# Side-chain replacements in a minibinder against single-stranded DNA-binding protein

The target was single-stranded DNA-binding protein from Gammaproteobacteria.

Target sequence: MWTKLCRVGRDAELRYTASQKAVTNIVLAYDVGFGEQKRTQWIEATLWGKRAESMAQYLTKGKEVLLTGDDVETELYQKQDQSYGVKLKCVAANIEFTSDNSTQQQSNQQQYADQYSYPNQ

Starting binder sequence: GLTEEEAERRMERMEAFFDEHDDAVDAIFDAVANGQSSGQQSELSREIRRQLRQFMDLMNYVMGRRSYGQDFDALEAEEAEEAAARRRS

Folding the sequences together gives this model.
């Protein structure tokens, strides 16, 4: 079993099976490497049932999540320039949202000059 | 080669299999949610995981993500463009 902090790569979409089970595929990304040399690693995961139905609307591009899985496989994909990339695939997964992250970064971060929902006090 | 109609037919057969084993499918996902590995146990569990993996690929195919890897290539290009735009500021 493994856990990884990720960001959602694109908005999740729900699909309902013929038996009305909710399922969604989730594309996630995390950074590999350091400094100027870091690159993006992609991972694809699946949520099933009540978790998929309750969470899909919040799994929007850029959202930070904690992904938990008990298995992962590598899969090659061919890029437009005909080179190969590697994606990770996790069939059984769990997603947790990180805490509000009114951490040190959100309250006074220069990248967020915008006002929050709070009254300007 | 795989047509969208054939992909949907395969998905329908897999959905029937998942319905037949509903408790076992739920148990796989519940175990992960509880921080436990469920993948080392039974032949049924391994077969469910195999079919779920195929189901993921078929679902991507019918939802318009048919080309293996083109979706990730596009996402990679978007991230690179966004990062470059931030550096140019």
């Amino acid at each position: 079993m493994w856990t990884k902090l990720c960001r959602v790569g694109r908005d999740a979409e729900l699909r309902y099976t013929a038996s009305q089970k909710a399922v969604t595929n989730i594309v996630l990304a995390y950074d590999v490497g350091f400094g100027e040399q870091k690159r993006t690693q992609w991972i694809e995961a699946t949520l099933w049932g009540k978790r998929a139905e309750s969470m899909a609307q919040y799994l929007t591009k850029g959202k930070e999540v904690l992904l938990t899985g008990d298995d992962v496989e590598t899969e090659l994909y061919q890029k437009q320039d005909q080179s190969y990339g590697v994606k990770l695939k996790c069939v059984a997964a769990n997603i947790e949202f990180t805490s509000d992250n009114s951490t040190q970064q959100q309250s006074n971060q220069q990248q967020y000059a915008d006002q929050y929902s709070y009254p300007n006090q | 080669g795989l047509t969208e109609e054939e992909a949907e037919r395969r998905m329908e057969r897999m959905e029937a299999f998942f319905d037949e084993h509903d408790d076992a499918v739920d148990a796989i996902f519940d175990a992960v949610a509880n921080g436990q590995s469920s993948g080392q146990q039974s032949e049924l569990s391994r077969e469910i995981r195999r079919q779920l993996r195929q189901f993921m690929d078929l679902m991507n195919y019918v939802m318009g993500r048919r080309s293996y890897g083109q979706d990730f290539d596009a996402l990679e290009a978007e991230e690179a463009e966004e990062a470059a735009a931030r550096r140019r500021s």

All structures and binding effects described here, however plausible, were computed rather than measured.

## The surfaces around target Trp48, Thr17 and Val91

The first variant, Phe29→Asn/Gly39→Tyr, was predicted to weaken binding greatly. In binder helix 1, Phe29 had rested against target Thr46, Leu47, Trp48 and Ala92, whereas the binder's loop residue Gly39 had no lasting contact. The variant could not be placed reliably. Loss of an aromatic ring from a largely nonpolar patch was a plausible cause, although the loop replacement may have contributed.

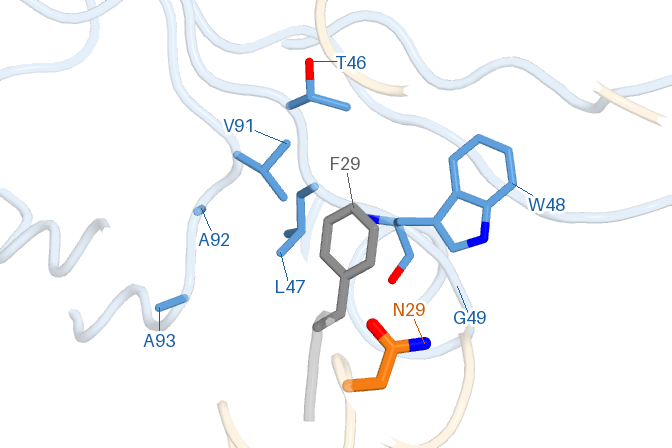
Phe29→Asn near target Thr46, Leu47, Trp48 and Ala92, with the old side chain gray, the new one orange and target residues blue. These views use one predicted model apiece and draw its polar contacts as dashes; only those that persist from model to model count as bonds in the text.

Predicted affinity increased with Glu15→Phe/Leu52→Phe/Gly64→Thr, which became the current lead. Binder position 15 gave up a hydrogen bond to the target Ala18 backbone but extended its packing from Thr17 to Arg15, Tyr16 and Val23. In helix 2, Phe52 added target Thr46 to the leucine's partners, Trp48 and Val91, while Thr64 only grazed target Arg10. The broader rings probably buried more surface, but no replacement was tested alone.

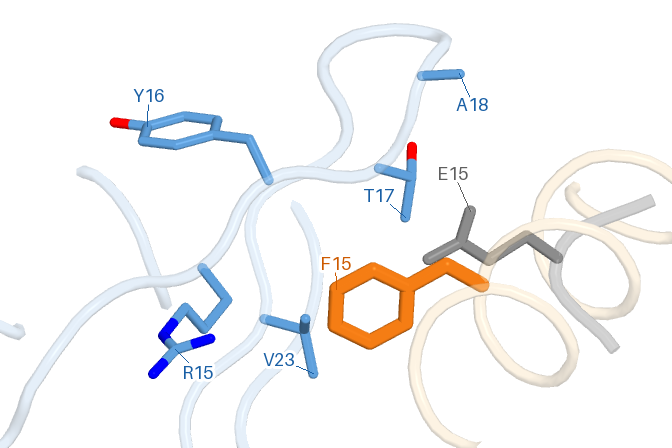
Glu15→Phe beside target Arg15, Tyr16, Thr17, Ala18 and Val23.

Arg49→Lys/Gln70→Glu was predicted to strengthen binding and was also carried forward. The salt bridge from binder position 49 moved from target Asp70 to Asp71, and the lysine also lay against target Val91. In helix 3, Glu70 met target Gln80 more fully than the glutamine had. Either adjustment could have helped.

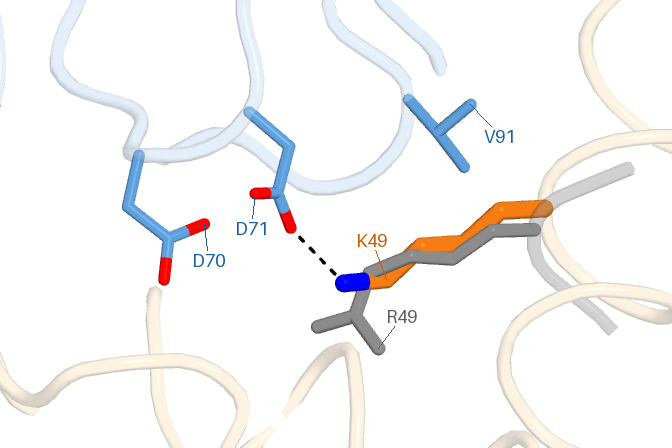
Arg49→Lys with target Asp70, Asp71 and Val91.

With Arg53→Asn/Tyr68→Phe/Glu70→Ala, predicted affinity decreased. Binder Asn53 hydrogen-bonded to target Lys89 but lacked the arginine's salt bridge to target Glu73. Binder Phe68 lost the tyrosine's packing against target Tyr77 and Lys87 and its hydrogen bond to the latter, and Ala70 scarcely reached target Gln80. These losses may have acted together.

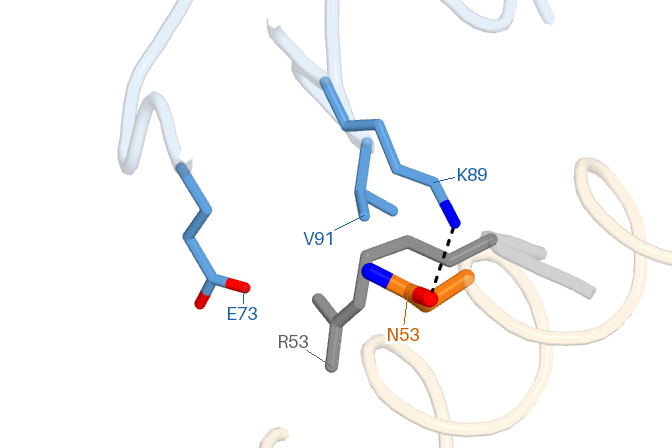
Arg53→Asn beside target Glu73, Lys89 and Val91.

Ala33→Glu/Phe52→Met lowered predicted affinity sharply. Binder Met52 retained target Trp48 and Val91 but, like the original leucine, missed Thr46. Binder Ala33 had sat against target Arg51, which the glutamate merely brushed without forming a salt bridge. Poorer packing at either position was a possible explanation.

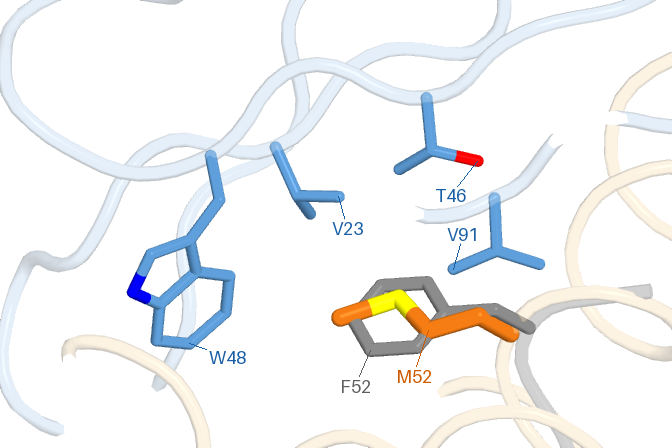
Phe52→Met among target Val23, Thr46, Trp48 and Val91.

## The strands bearing target Tyr77 and Arg15

Val62→Tyr/Tyr68→Pro increased predicted affinity, and both replacements entered the current lead. Binder position 62 stayed in marginal contact with target Arg15. Binder Pro68 kept target Tyr77 but lost Lys87, while binder Asp73 gained a hydrogen bond to target Gln80. The contacts did not readily explain the gain, though proline may have suited the start of helix 3.

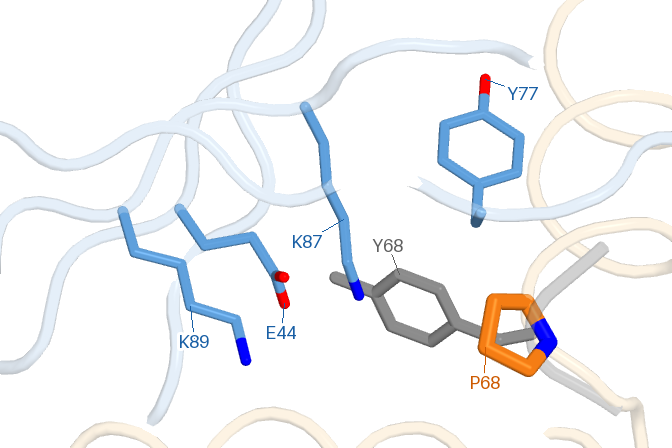
Tyr68→Pro near target Glu44, Tyr77, Lys87 and Lys89.

Phe15→Glu/Phe52→Leu/Thr64→Gly, which restored the starting residues at these positions, was predicted to weaken binding markedly. Binder Glu15 regained its hydrogen bond to the target Ala18 backbone, while binder Asp19 lost its own. Packing shrank to target Thr17 for Glu15 and to target Trp48 for Leu52. This supported the earlier set of replacements without separating its members.

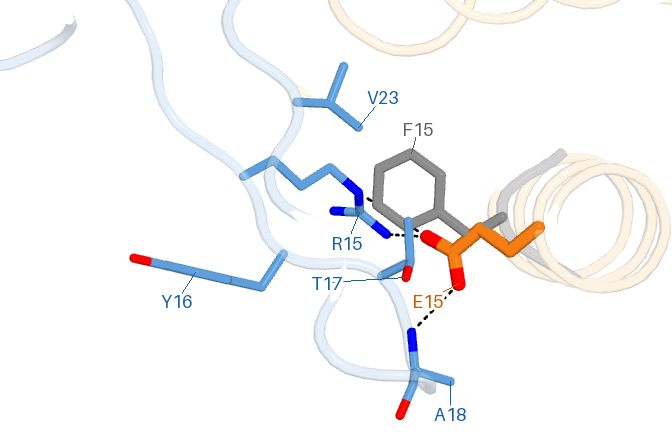
Phe15→Glu beside target Arg15, Tyr16, Thr17, Ala18 and Val23.

## The sheet around target Trp42 and Glu44

Glu79→Phe/Ala85→Phe left predicted affinity essentially unchanged and was not retained. In helix 3, position 79 exchanged a salt bridge to target Arg7 for packing against Arg7, Gly9, Ala29 and Trp42, apparently an even trade. Binder position 85 had no persistent contact in either form.

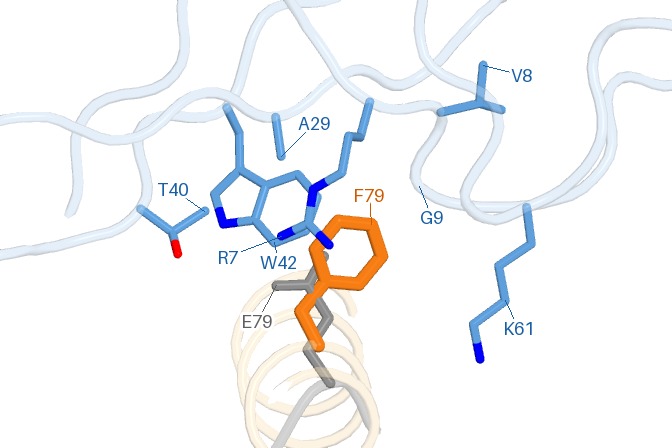
Glu79→Phe with target Arg7, Gly9, Ala29 and Trp42.

For Arg53→Ala/Glu79→Phe, predicted affinity decreased steeply. Binder Ala53 preserved a backbone hydrogen bond to target Lys89 but lost the salt bridge to target Glu73 and the packing against both. Binder Phe79 again met target Trp42. Since that phenylalanine had been tolerated in the preceding variant, removal of the arginine was the likelier cause.

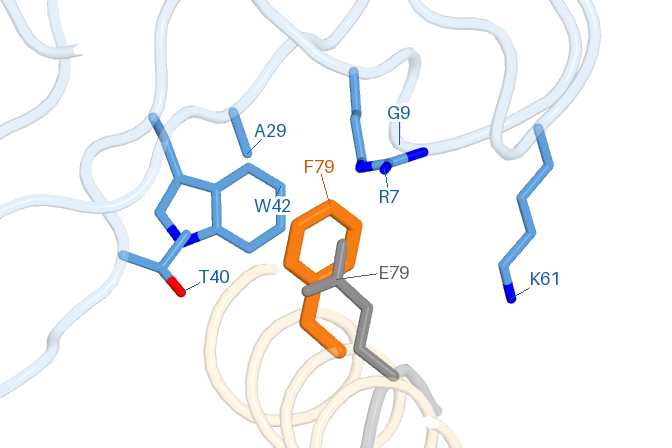
Glu79→Phe near target Gly9, Ala29, Thr40 and Trp42.

Met56→Ile/Glu70→Thr/Glu79→Tyr was predicted to weaken binding. Binder Ile56 kept much of the methionine's packing but lost target Val91 and a backbone hydrogen bond to target Asn25, suggesting that a shorter, branched side chain fitted less well. However, binder Thr70 also lost target Gln80, and Tyr79 traded its position's salt bridge for packing around target Arg7 and Trp42, leaving the cause unresolved.

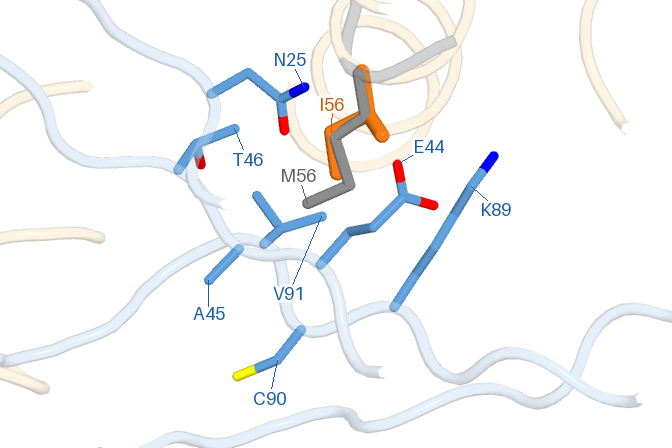
Met56→Ile among target Asn25, Glu44, Ala45, Thr46, Lys89 and Val91.

Phe72→Tyr/Ala85→Phe made little difference to predicted affinity, so the current lead stood. Binder Tyr72 preserved the ring's contacts with target Val27, Trp42, Tyr77 and Lys87 and added a hydrogen bond to Glu44. That bond may only have repaid the cost of stripping water from the hydroxyl. Binder Phe85 again found no stable partner.

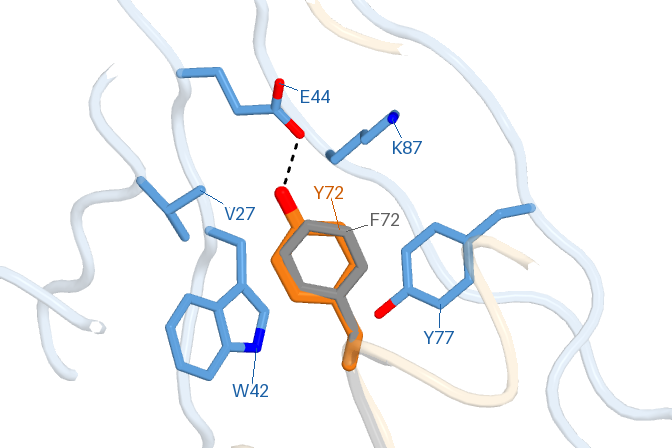
Phe72→Tyr among target Val27, Trp42, Glu44, Tyr77 and Lys87.

Gly35→Leu/Asn60→Trp caused a large decrease in predicted affinity, and no dependable bound arrangement emerged. Binder Asn60 had hydrogen-bonded to target Arg10, Asn25 and Glu44, a polar network that a bulky indole would be unlikely to reproduce. Binder Gly35 had only skimmed target Met1, but replacing it might have strained its loop.

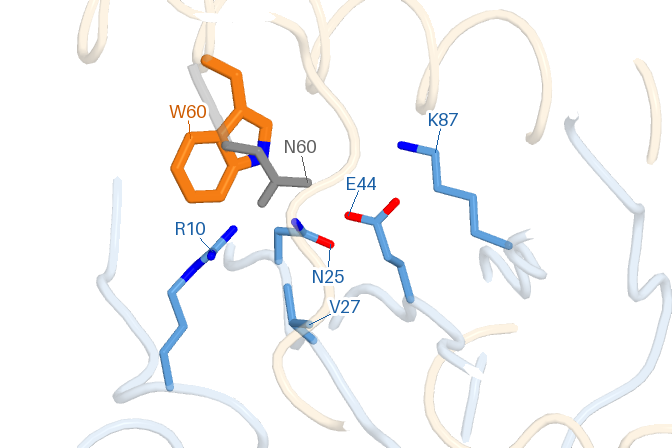
Asn60→Trp, overlaid on the earlier design's pose, with target Arg10, Asn25 and Glu44.

Asn60→Asp/Glu79→Val reduced predicted affinity. Binder Asp60 formed salt bridges with target Arg10 and Lys87 but placed a negative charge beside Glu44, where the neutral amide had made a hydrogen bond. Repulsion may have outweighed the new attractions. Binder Val79 meanwhile contacted target Arg7, Gly9 and Trp42 without the former salt bridge.

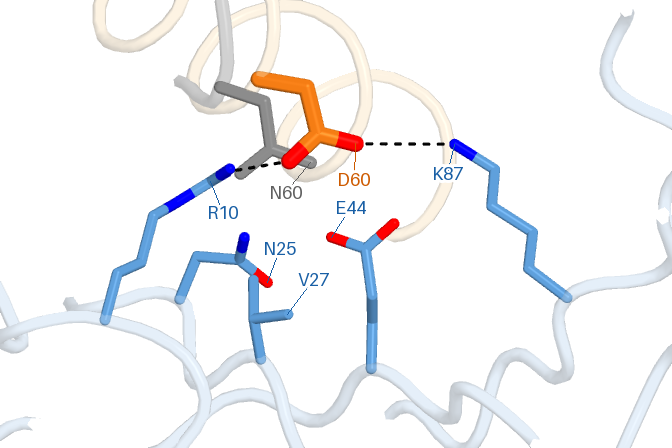
Asn60→Asp beside target Arg10, Asn25, Glu44 and Lys87.

## The target's tryptophan patches and their margins

Phe18→Tyr/Val25→Ile/Leu75→His was predicted to weaken binding severely. Binder Phe18 and Val25 had leaned on target Trp48, and binder Leu75 on target Trp42. Extra bulk or polarity beside these rings may have been unfavorable, but the modelled complex was too uncertain to show new contacts.

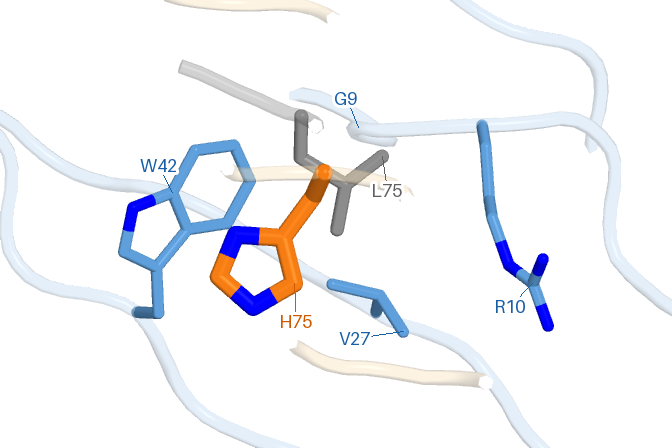
Leu75→His near target Gly9, Arg10, Val27 and Trp42.

With Met11→Arg/Val32→Phe/Ala33→Asp, predicted affinity fell far below that of the current lead, and the binder's placement became unreliable. Binder Val32 had fitted against target Ala92 and Ala93, where phenylalanine might have been too large. Binder Met11 had lightly touched target Arg15, so arginine risked repulsion. Binder Ala33 had bordered target Arg51 and Asn94, and the aspartate's role was unclear.

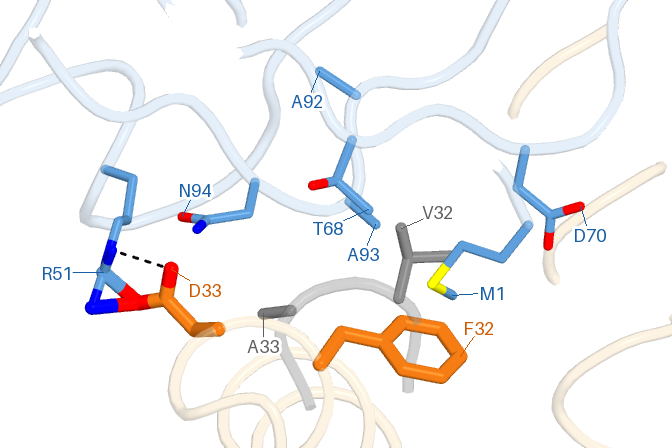
Val32→Phe/Ala33→Asp near target Arg51, Ala92, Ala93 and Asn94.

Lys49→Ser/Glu76→Val decreased predicted affinity. Binder Ser49 lost the salt bridge to target Asp71 and only just reached Val91. Binder Val76 still lay against target Trp42 but could not supply the glutamate's hydrogen bond. Either lost polar interaction could have mattered.

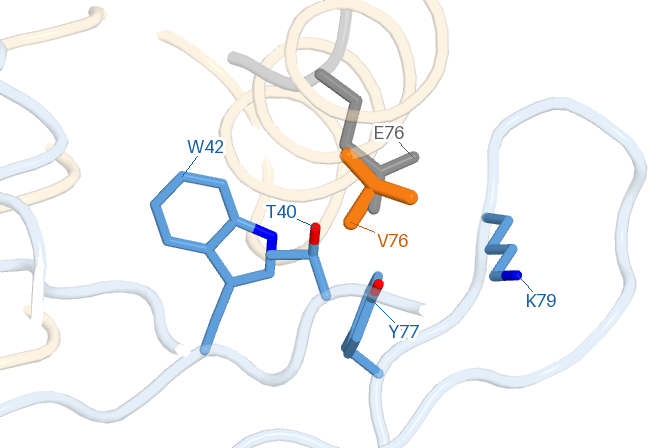
Glu76→Val with target Thr40, Trp42, Tyr77 and Lys79.

Predicted affinity held roughly steady with Ile28→Met/Glu78→Asp, which was not carried forward. Binder Met28 made fuller contact with target Ala92, and binder Asp78 maintained the salt bridge to target Lys61, suggesting that a shorter acid sufficed there.

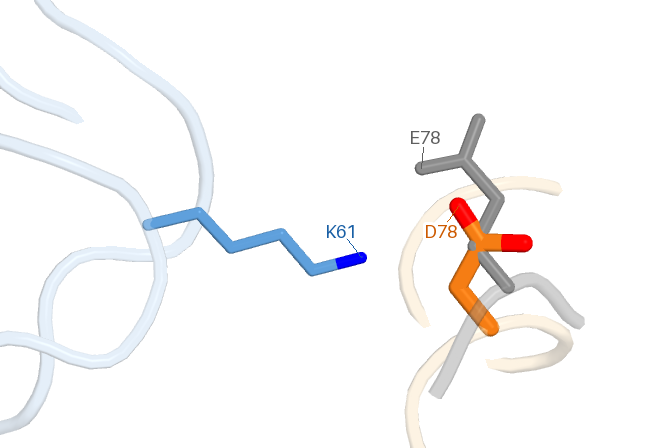
Glu78→Asp beside target Lys61.

Phe18→His/Arg53→Tyr/Glu78→Asp was predicted to weaken binding greatly, and no trustworthy complex was obtained. Histidine put a more polar ring at a position that had faced target Trp48, while tyrosine removed the charge that had paired with target Glu73. Both were likelier causes than binder Asp78, which had been tolerated before.

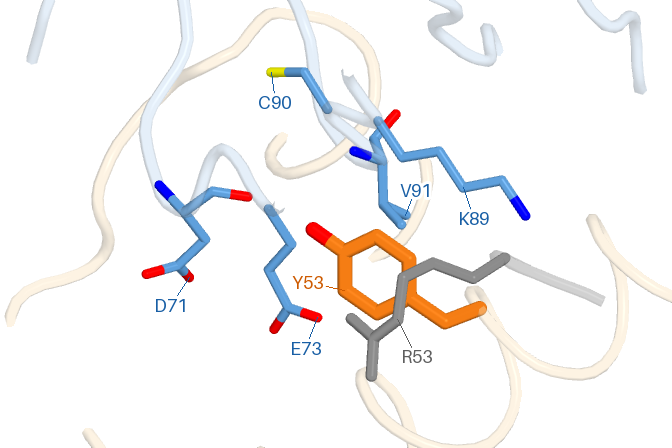
Arg53→Tyr, overlaid on the earlier design's pose, with target Glu73, Lys89 and Val91.

## The interface as a whole

The best design was the lead established by Val62→Tyr/Tyr68→Pro, which also carried Glu15→Phe/Leu52→Phe/Gly64→Thr and Arg49→Lys/Gln70→Glu. Its predicted affinity was far above that of the starting binder, and its interface was modelled with confidence.

Final binder sequence: GLTEEEAERRMERMFAFFDEHDDAVDAIFDAVANGQSSGQQSELSREIKRQFRQFMDLMNYYMTRRSPGEDFDALEAEEAEEAAARRRS

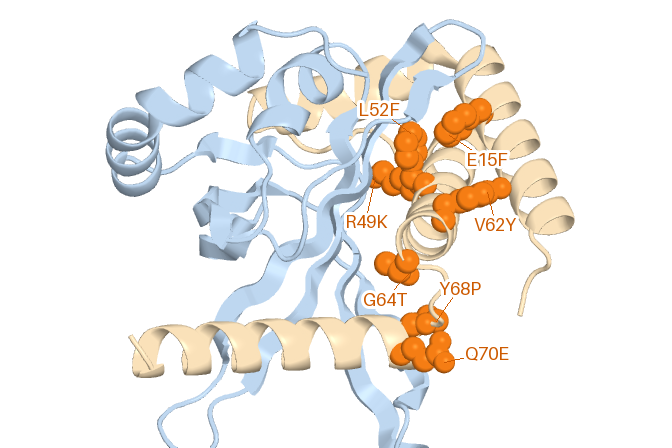
The whole final complex, with the target pale blue, the binder pale orange and side chains that differ from the start as orange spheres.

The predictions favored broad nonpolar coverage of the target's strands, although combined replacements left individual roles as inferences. On the binder, this meant phenylalanine at position 15, over target Arg15 to Thr17, and at position 52, joining binder Phe18, Val25 and Phe29 around target Trp48. It also meant a flexible methionine at 56, an aromatic ring at 72 and leucine at 75, the last two against target Trp42.

Among polar binder residues, the predictions favored positive charges at 49 and 53, facing target Asp71 and Glu73, a neutral amide at 60 beside target Glu44, and glutamates at 70 and 76. Proline was accommodated at 68, while positions 78, 79 and 85 allowed some variation without predicted gain. Changes to avoid, on this evidence, were shrinking the aromatic residues, adding polarity to the nonpolar side chains facing the tryptophans, removing the positive charges at 49 or 53, and placing bulk at 32 or 60 or an acid at 33 or 60.